Client: The target is a DNA-binding Lrp family transcriptional regulator from Pseudomonadota: MQAIFVQFKCRPGRAYAVADALVEGVEEISEVYSTSGQYDLLAKFYLAPDRDIGHFVTERLQTLDGVSDTFTTVAFKAFGRG

My starting antibody Fv is: VH: QVQLVQSGAEVKKPGASVKVSCKASGYNFTRHIMHWVRQAPGQGLEWIGKIYPKFGTAHFNQKFEDRATLTVDRSTSTVYMELSSLRSEDTAVYYCAKSLLGSMEYWGQGTTVTVSS VL: DIQMTQSPSSLSASVGDRVTITCRTSGNIEKDFAWYQQKPGKAPKLLIYNADNLADAVPSRFSGSGSGTDYTLTISSLQPEDFATYYCQHYYGITQTFGGGTKVEIK

Computed backbone of the complex, before any changes:
């Protein structure tokens, strides 16, 4: 399994609805947090090693109602227990 | 298909605690938020809180935050609601409900909790 | 917290009547809104979610409408089995709030 981290920018007032939709609609999710700063949510996903990350983000995440932008960080090597 | 089966009625004295179970079947238990709602006799519906069975985290109505606990047993697909420091005004029917996009699609049969001295 | 005002608190109607129940919110909830029917001694039943989506197995005489702060449940032609109490609910943000209820009685 490969890990990706996705930050979500949400329309005002939509962050918690997006968080619930992520939990209920995206089985690959392992963690989700509301955050301060430029983004409103941070989520971690585990994907199969051969999974198309770009397609997953564009088709499963960016299509959620209330999401205005995403920023994806692909994790390569873990230095701690994940 | 989807079923939420709750534990039986409880009679408690003021100051005690109650723990109500809600066993789910017919759907993917960890993918759906579970709500708890109560209804005092002759009164409307009051939201207690919700739990994310995948994570075990819960969020509460502020009114209950210091007295209510939600827990999950994933191996039995069961959610538990515990309410401590019971008062007579906690006498109500307590429901669990499976979410649909923030709404409450399927409801348990209800558990009557009676608090009397 | 977003407050909800459901009206009327009760109404009397005849079979075949068009019935309208309203909820108003103190702030914009972006259609994070549901309607429930409850009969005595029974758990509530979901009728409408996301303001205007009909839930499974709910008769088409039920419809929801509204946006922002104003939401409406309509029963186009009241049937004998529709005499019940109706509740609105918002799920905007992390908390949930129910309206006070509307009892629909036989005229």
């Amino acid at each position: 399994m490969q890990a990706i981290f996705v930050q979500f920018k949400c329309r005002p007032g939509r962050a918690y609805a997006v968080a619930d939709a992520l939990v209920e609609g995206v089985e690959e999710i392992s963690e989700v947090y509301s955050t301060s700063g430029q983004y409103d949510l941070l989520a971690k996903f585990y994907l199969a090693p051969d999974r198309d990350i770009g397609h997953f983000v564009t088709e499963r995440l960016q299509t959620l109602d209330g999401v205005s932008d995403t920023f994806t960080t692909v994790a390569f090597k873990a230095f701690g227990r994940g | 298909q989807v079923q939420l089966v709750q534990s039986g009625a409880e009679v408690k004295k003021p100051g005690a605690s109650v723990k109500v179970s809600c066993k789910a079947s017919g759907y993917n238990f960890t993918r759906h938020i579970m709500h708890w709602v109560r209804q005092a006799p002759g009164q409307g519906l009051e939201w207690i809180g919700k739990i994310y069975p995948k994570f075990g985290t819960a969020h509460f109505n502020q009114k209950f935050e210091d007295r209510a606990t939600l827990t999950v047993d994933r191996s039995t697909s069961t959610v538990y609601m515990e309410l401590s420091s019971l008062r007579s005004e906690d006498t109500a029917v307590y429901y669990c409900a499976k979410s649909l996009l923030g709404s409450m699609e399927y409801w348990g049969q209800g558990t009557t909790v009676t608090v009397s001295s | 917290d977003i407050q909800m005002t459901q009206s009327p608190s009760s109404l009397s109607a005849s079979v075949g009547d068009r019935v309208t129940i309203t909820c108003r919110t103190s702030g914009n909830i972006e259609k994070d809104f549901a309607w429930y029917q409850q009969k005595p001694g029974k758990a509530p039943k979901l009728l409408i979610y996301n303001a205007d989506n009909l839930a499974d197995a709910v008769p088409s005489r039920f419809s929801g409408s509204g946006s922002g702060t104003d939401y409406t449940l309509t029963i186009s032609s009241l049937q004998p089995e529709d005499f019940a109490t109706y509740y609105c609910q918002h799920y905007y943000g992390i908390t949930q709030t129910f309206g006070g209820g509307t009892k629909v009685e036989i005229k």

Where does it sit?

Consultant: Numbering sequentially along each chain, the heavy chain covers the target's acidic D20, E24 and E27, along with V23, I29 and S30. The light chain meets target R11, G13, R14 and Y16. Every structure here is predicted, and each binding verdict is computed from those structures rather than measured.

Client: Heavy K54 hydrogen-bonds to the backbone of target E27 and I29, while light G93 grazes target Y16. How's binding affected by heavy K54Y + light G93R?

Consultant: Negatively, with a large predicted drop. No reliable pose emerges. Losing lysine's backbone bonds or crowding the glycine site could each be responsible.

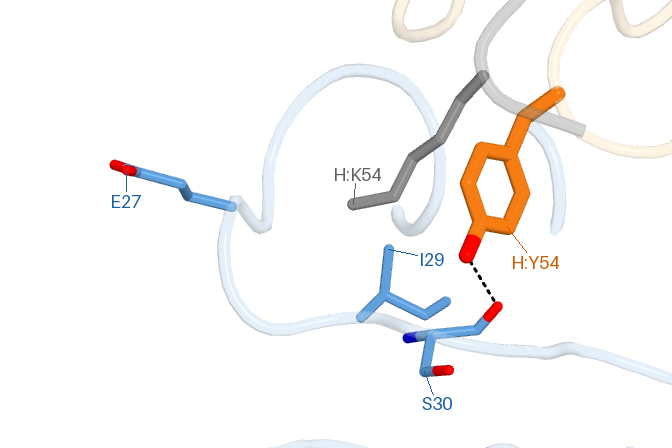
Heavy K54Y is shown with the old side chain gray, the new one orange, and target E27, I29 and S30 blue. Only one of the repeated predictions is pictured each time, with dashes for its possible hydrogen bonds; only those that persist from model to model count as bonds in the text.

Client: Heavy I33 rests against target D20 and E24, its backbone bonding to E24. Light E30 forms salt bridges with target R11 and R14. Is heavy I33H + light E30D likely to strengthen binding?

Consultant: No, it's predicted to weaken it greatly. The mutant has no dependable placement, so contacts can't tell us whether the polar ring or the shorter acid is to blame.

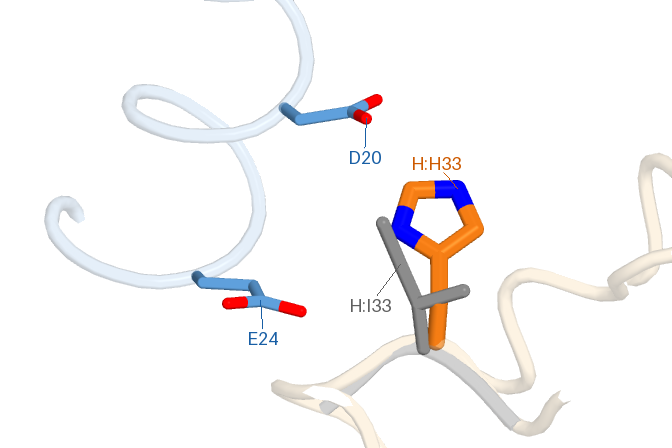
Heavy I33H is overlaid on the earlier design's pose beside target D20 and E24.

Client: Heavy Y52 hydrogen-bonds to target D20 and leans on V23. Does heavy Y52E + light E30Y, which also replaces the acid facing the target arginines, leave binding intact?

Consultant: No, it severely impairs predicted binding, leaving no credible pose. Plausibly, an acid beside target D20 is repelled, while the light chain loses a charge attraction.

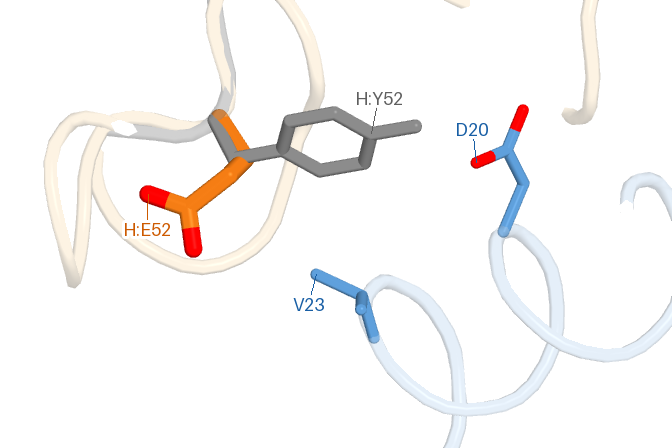
Heavy Y52E is superimposed on the earlier pose near target D20 and V23.

Client: Light Y92 sits against target G13, and light I94 against target Y16. Real talk, is light Y92F + I94A bad news for binding?

Consultant: No, good news: predicted binding rises, and this becomes the working design. Light F92 contacts target G13 and now R14, while light A94 still reaches target Y16. Dropping the hydroxyl may let the ring settle closer, but neither change is isolated.

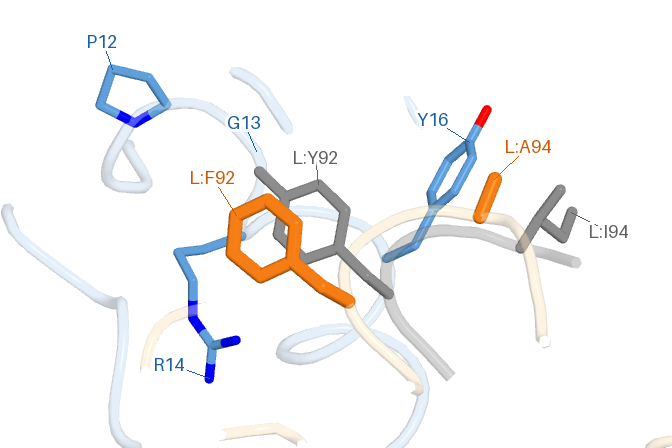
Light Y92F + I94A appears with target P12, G13, R14 and Y16.

Client: Heavy H32 brushes target E24, heavy F55 covers target V23 and S30, and light E30 pairs with the target arginines. If the binder carried heavy H32K + heavy F55N + light E30Q, would binding get stronger?

Consultant: No, it would be expected to weaken sharply. No trustworthy pose forms, possibly because an aromatic contact and a negative charge disappear together.

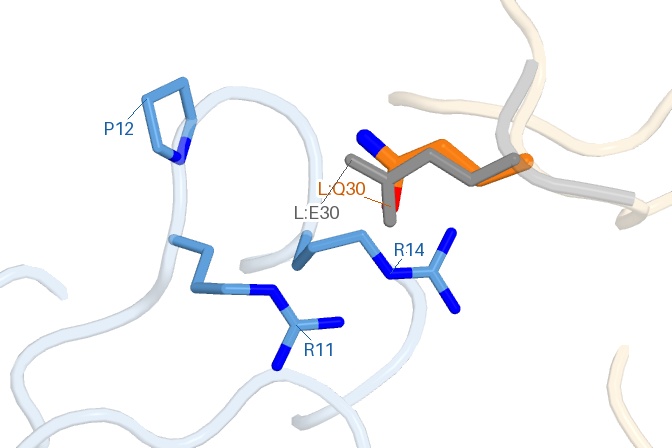
Light E30Q is drawn beside target R11, P12 and R14.

Client: Light G93 skims target G13 and Y16, and light A94 contacts that same tyrosine. How's binding affected by light G93L + A94V?

Consultant: Negatively, in the prediction. Light V94 keeps the target Y16 contact, light L93 only grazes target G13, and heavy F55 gains contact with target V32. That doesn't explain the decline, though the loop may prefer glycine's flexibility.

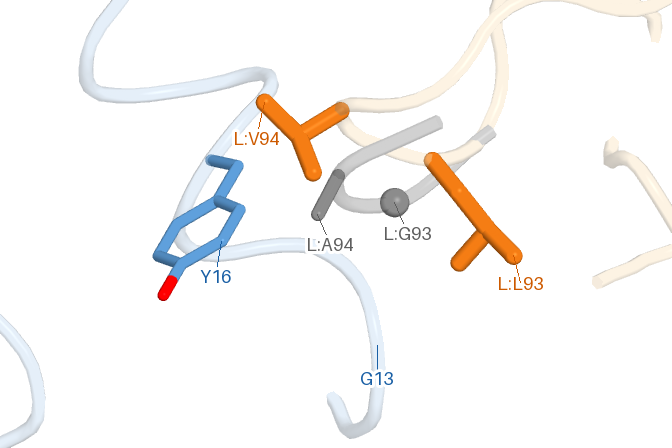
Light G93L + A94V is shown near target G13 and Y16.

Client: In the working design, heavy R31 only brushes target V23, E24 and E27. Light D32 forms a salt bridge with target R14, and light G93 makes glancing contact. Is heavy R31H + light D32A + light G93I likely to strengthen binding?

Consultant: No, modelled binding falls steeply. Heavy H31 and light I93 remain marginal, and light A32 loses target R14. New contacts from heavy F55 to target E31 and heavy H59 to target Y16 don't compensate. The lost polar contact and lost glycine are both suspects.

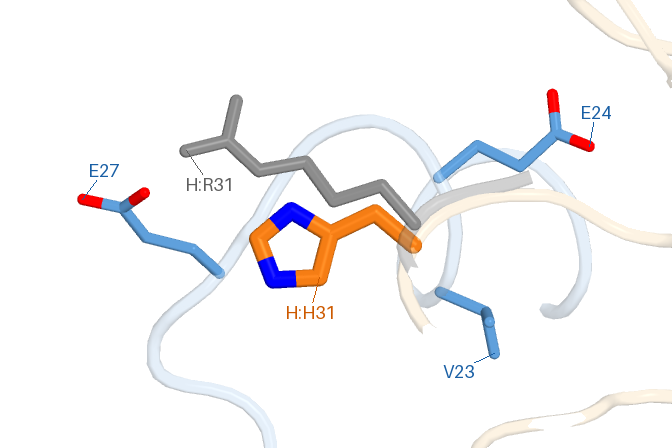
Heavy R31H appears beside target V23, E24 and E27.

Client: Heavy Y52 bonds to target D20 and lies against both D20 and V23, while heavy L101 hardly reaches target E24. Does heavy Y52I + L101Y leave binding intact?

Consultant: No, it badly impairs computed binding. Heavy I52 keeps target V23 but loses D20, heavy Y101 stays peripheral, and heavy K54 stops packing against target I29. Tyrosine probably fits position 52 because it offers both a nonpolar ring and a hydrogen-bond donor.

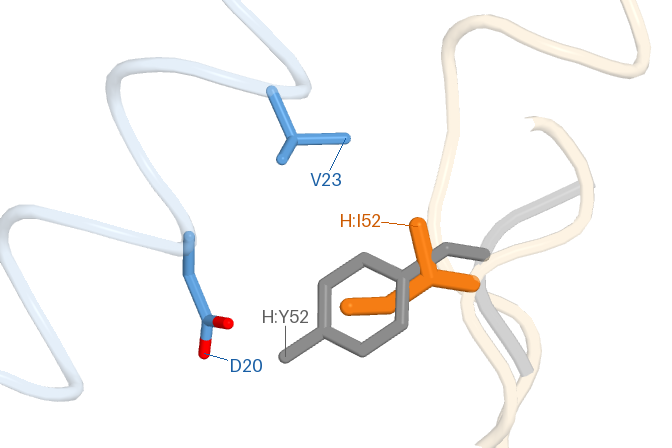
Heavy Y52I is drawn with target D20 and V23.

Client: Heavy K50 makes a salt bridge with target D20, and heavy L101 skims target E24. Is heavy K50Y + L101N bad news?

Consultant: Yes, predicted binding suffers greatly, with no convincing pose. The likelier cause is removing the positive charge that complements target D20.

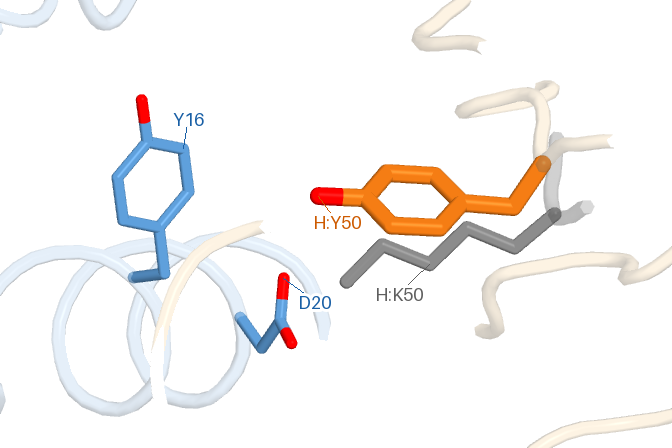
Heavy K50Y is shown beside target Y16 and D20.

Client: Light E30 pairs with target R11 and R14, and light D32 with target R14. With light E30Y + D32E, would binding get stronger?

Consultant: No, it's predicted to become much weaker. Light E32 preserves its salt bridge, but light Y30 finds no stable contact. That points toward the missing acid at position 30.

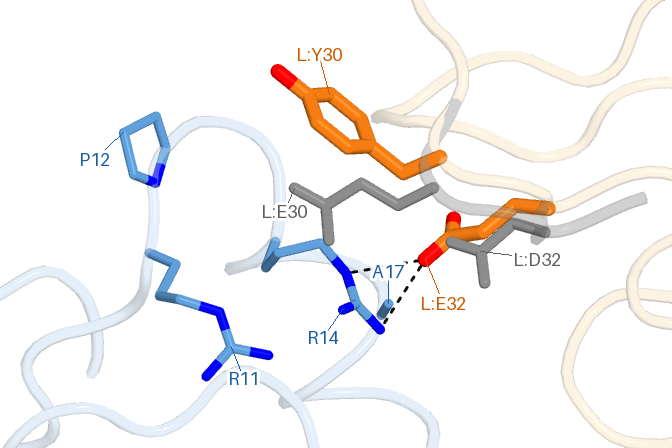
Light E30Y + D32E appears with target R11, P12, R14 and A17.

Client: Heavy S99 hydrogen-bonds to target E24, and light A94 touches target Y16. How's binding affected by heavy S99N + light A94I?

Consultant: Positively, by prediction, so both changes enter the working design. Heavy N99 keeps the hydrogen bond and also nestles against target E24, as heavy R31 now does. The restored light I94 contacts target Y16. Asparagine's longer reach may enclose the acid better, though credit could be shared.

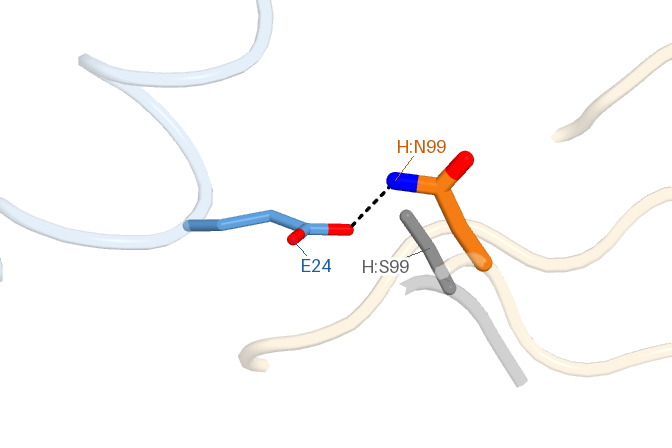
Heavy S99N is drawn next to target E24.

Client: Heavy Y52 engages target D20 and V23, light D32 pairs with target R14, and light I94 meets target Y16. Is heavy Y52E + light D32N + light I94V likely to strengthen binding?

Consultant: No, expected binding is far weaker, and the placement is unreliable. Repulsion between heavy E52 and target D20 is again plausible, but the light changes may contribute.

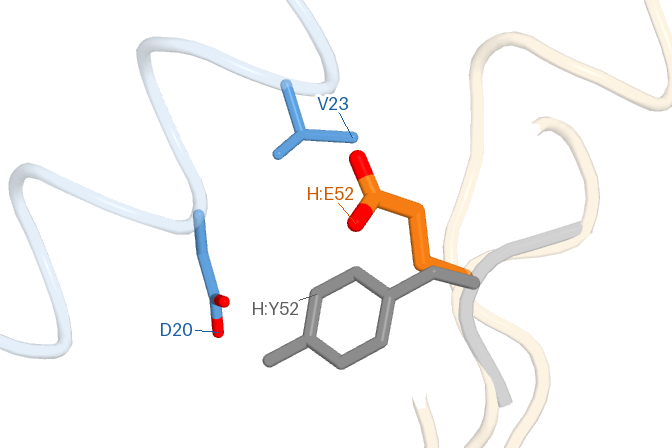
Heavy Y52E is laid over the earlier pose alongside target D20 and V23.

Client: Heavy K50 and Y52 both hold target D20. Does heavy K50Y + Y52V leave binding intact?

Consultant: No, modelled binding is severely impaired, without a settled pose. A tyrosine at heavy 50 apparently can't replace the charge and hydroxyl that surrounded this acid.

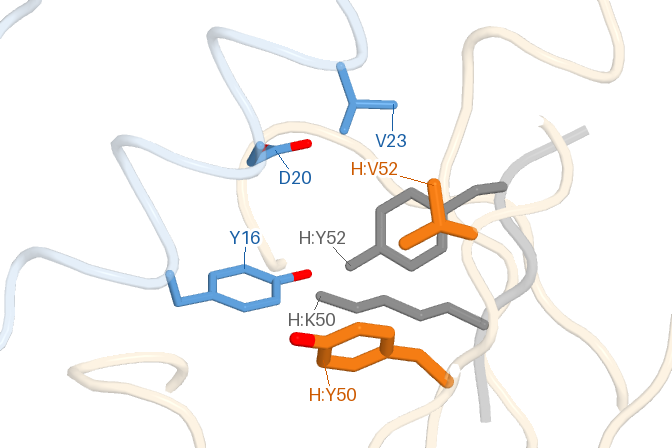
Heavy K50Y + Y52V is shown with target Y16, D20 and V23.

Client: Heavy H32 grazes target E24, light D32 has its salt bridge to target R14, and light I94 rests on target Y16. Frankly, is heavy H32K + light D32S + light I94E bad news?

Consultant: No, good news: predicted binding rises, making this the working design. Heavy K32 presses against target E24, while heavy R31 gives up that packing. Light S32 hydrogen-bonds to target R14, and light E94 retains target Y16. Lysine may suit the acidic patch, and a small polar residue seems sufficient at light 32. Heavy H32K also appeared in an earlier losing mutant, which casts suspicion on its companions there.

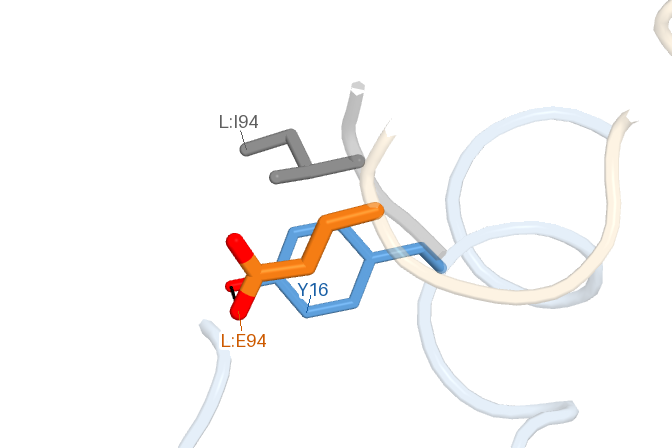
Light I94E appears beside target Y16.

Client: Heavy K32 now lies against target E24, and heavy K54 bonds to the backbone of target E27 and I29. If the binder carried heavy K32R + K54S, would binding get stronger?

Consultant: No, the prediction is that it would weaken. Heavy R32 gains a hydrogen bond to target E24's backbone, but heavy S54 merely brushes target V23. Serine is probably too short to reach lysine's backbone partners.

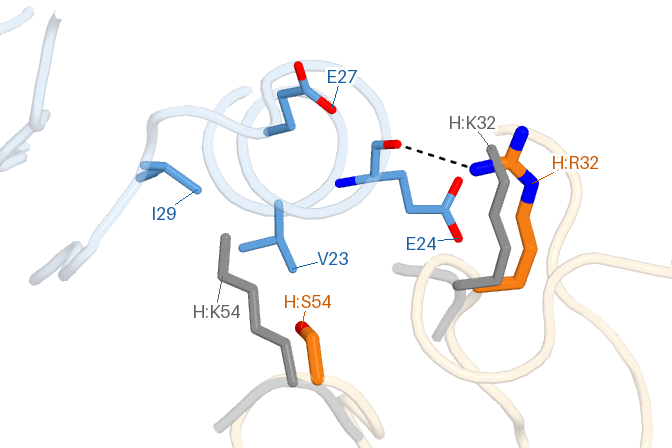
Heavy K32R + K54S is drawn with target V23, E24, E27 and I29.

Client: Heavy L101 now has no lasting contact, while light E30 still bridges target R11 and R14. How's binding affected by heavy L101E + light E30D?

Consultant: It isn't, really, in the prediction, so the working design stays. Heavy E101 remains unengaged, and light D30 keeps the salt bridges. Charge seems to matter more than length there, suggesting heavy I33H was the problem when paired with light E30D earlier.

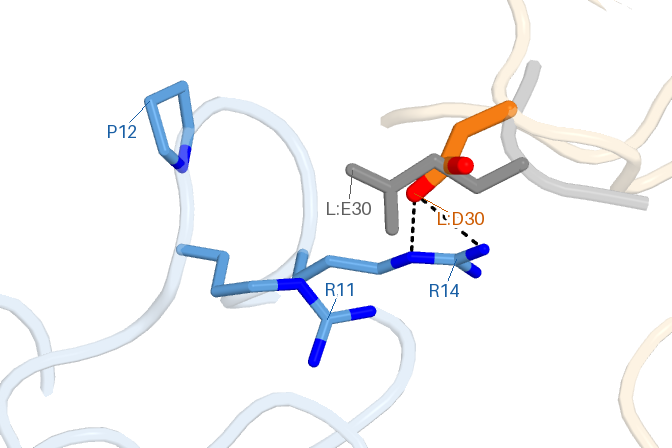
Light E30D is shown near target R11, P12 and R14.

Client: Heavy I33 lies against target D20 and E24, and light E30 holds the target arginines. Is heavy I33Y + light E30W likely to strengthen binding?

Consultant: No, it's predicted to weaken it greatly. Light W30 only skims target P12 and R14. Heavy Y33 adds a hydrogen bond to target D20 and contact with V23, but heavy Y52 shifts from target D20 to E24 and the V23 backbone. Heavy R31 replaces heavy K54 at target E27's backbone. The lost salt bridges, the rearrangement, or both could explain it.

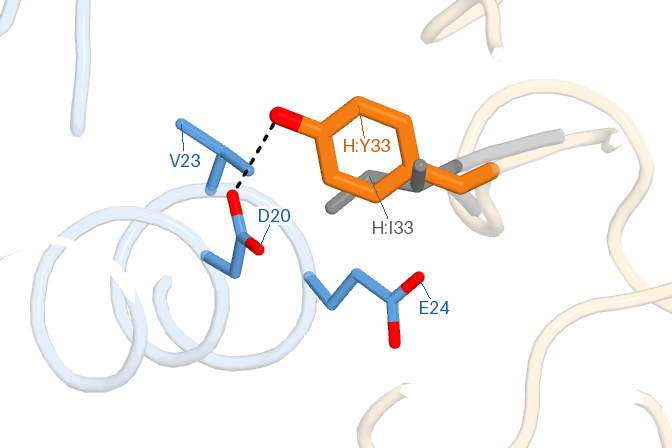
Heavy I33Y appears with target D20, V23 and E24.

Client: Heavy R31 bonds to target E24's backbone and pairs with E27, while heavy N99 hydrogen-bonds to target E24. Does heavy R31K + N99D leave binding intact?

Consultant: No, it impairs predicted binding. Heavy K31 keeps the salt bridge but loses the backbone bond. Heavy D99 puts a negative charge against target E24, probably trading a hydrogen bond for repulsion.

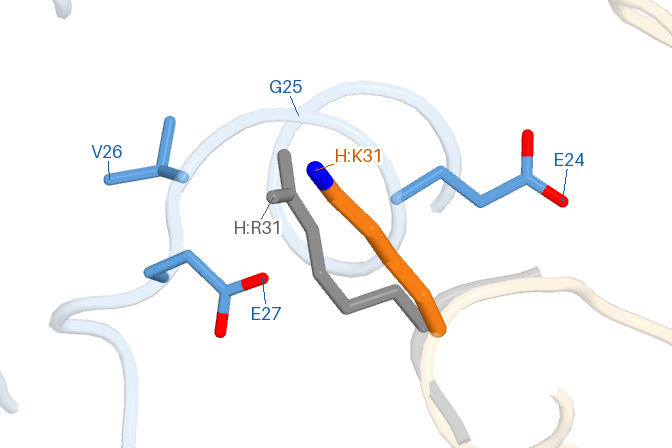
Heavy R31K is drawn beside target E24, G25, V26 and E27.

Client: Which design comes out best overall?

Consultant: The one carrying heavy H32K + S99N and light D32S + Y92F + I94E. Its predicted binding is far better than the start's, with a confidently modelled interface: VH: QVQLVQSGAEVKKPGASVKVSCKASGYNFTRKIMHWVRQAPGQGLEWIGKIYPKFGTAHFNQKFEDRATLTVDRSTSTVYMELSSLRSEDTAVYYCAKNLLGSMEYWGQGTTVTVSS VL: DIQMTQSPSSLSASVGDRVTITCRTSGNIEKSFAWYQQKPGKAPKLLIYNADNLADAVPSRFSGSGSGTDYTLTISSLQPEDFATYYCQHYFGETQTFGGGTKVEIK

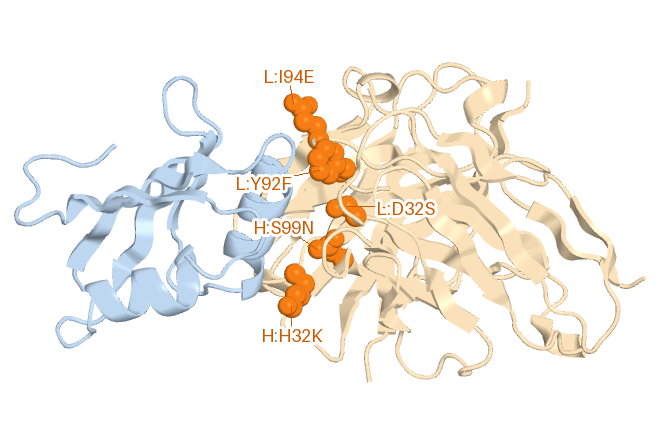
The final complex shows the target in pale blue and the binder in pale orange, with side chains that differ from the start as orange spheres.

Client: So what does this target want from a binder?

Consultant: The changes came in groups, so individual preferences are inferred. On the heavy chain, the predictions favor positive charges and hydrogen-bond donors: K50 and Y52 at target D20, then heavy R31, K32 and N99 around target E24, and a long heavy K54 reaching the backbone of target E27 and I29. Heavy I33 and F55 supply nonpolar packing.

On the light chain, they favor an acid at 30 for target R11 and R14, a small polar partner for that R14 at 32, and phenylalanine at 92. Light G93 is best kept, and its backbone bonds to target G13's in the final design. Light 94 accepts varied side chains against target Y16.

They disfavor acids facing target D20 or E24, rings at heavy 33, bulk at light 93, and any loss of charge at light 30 or heavy 50 and 54.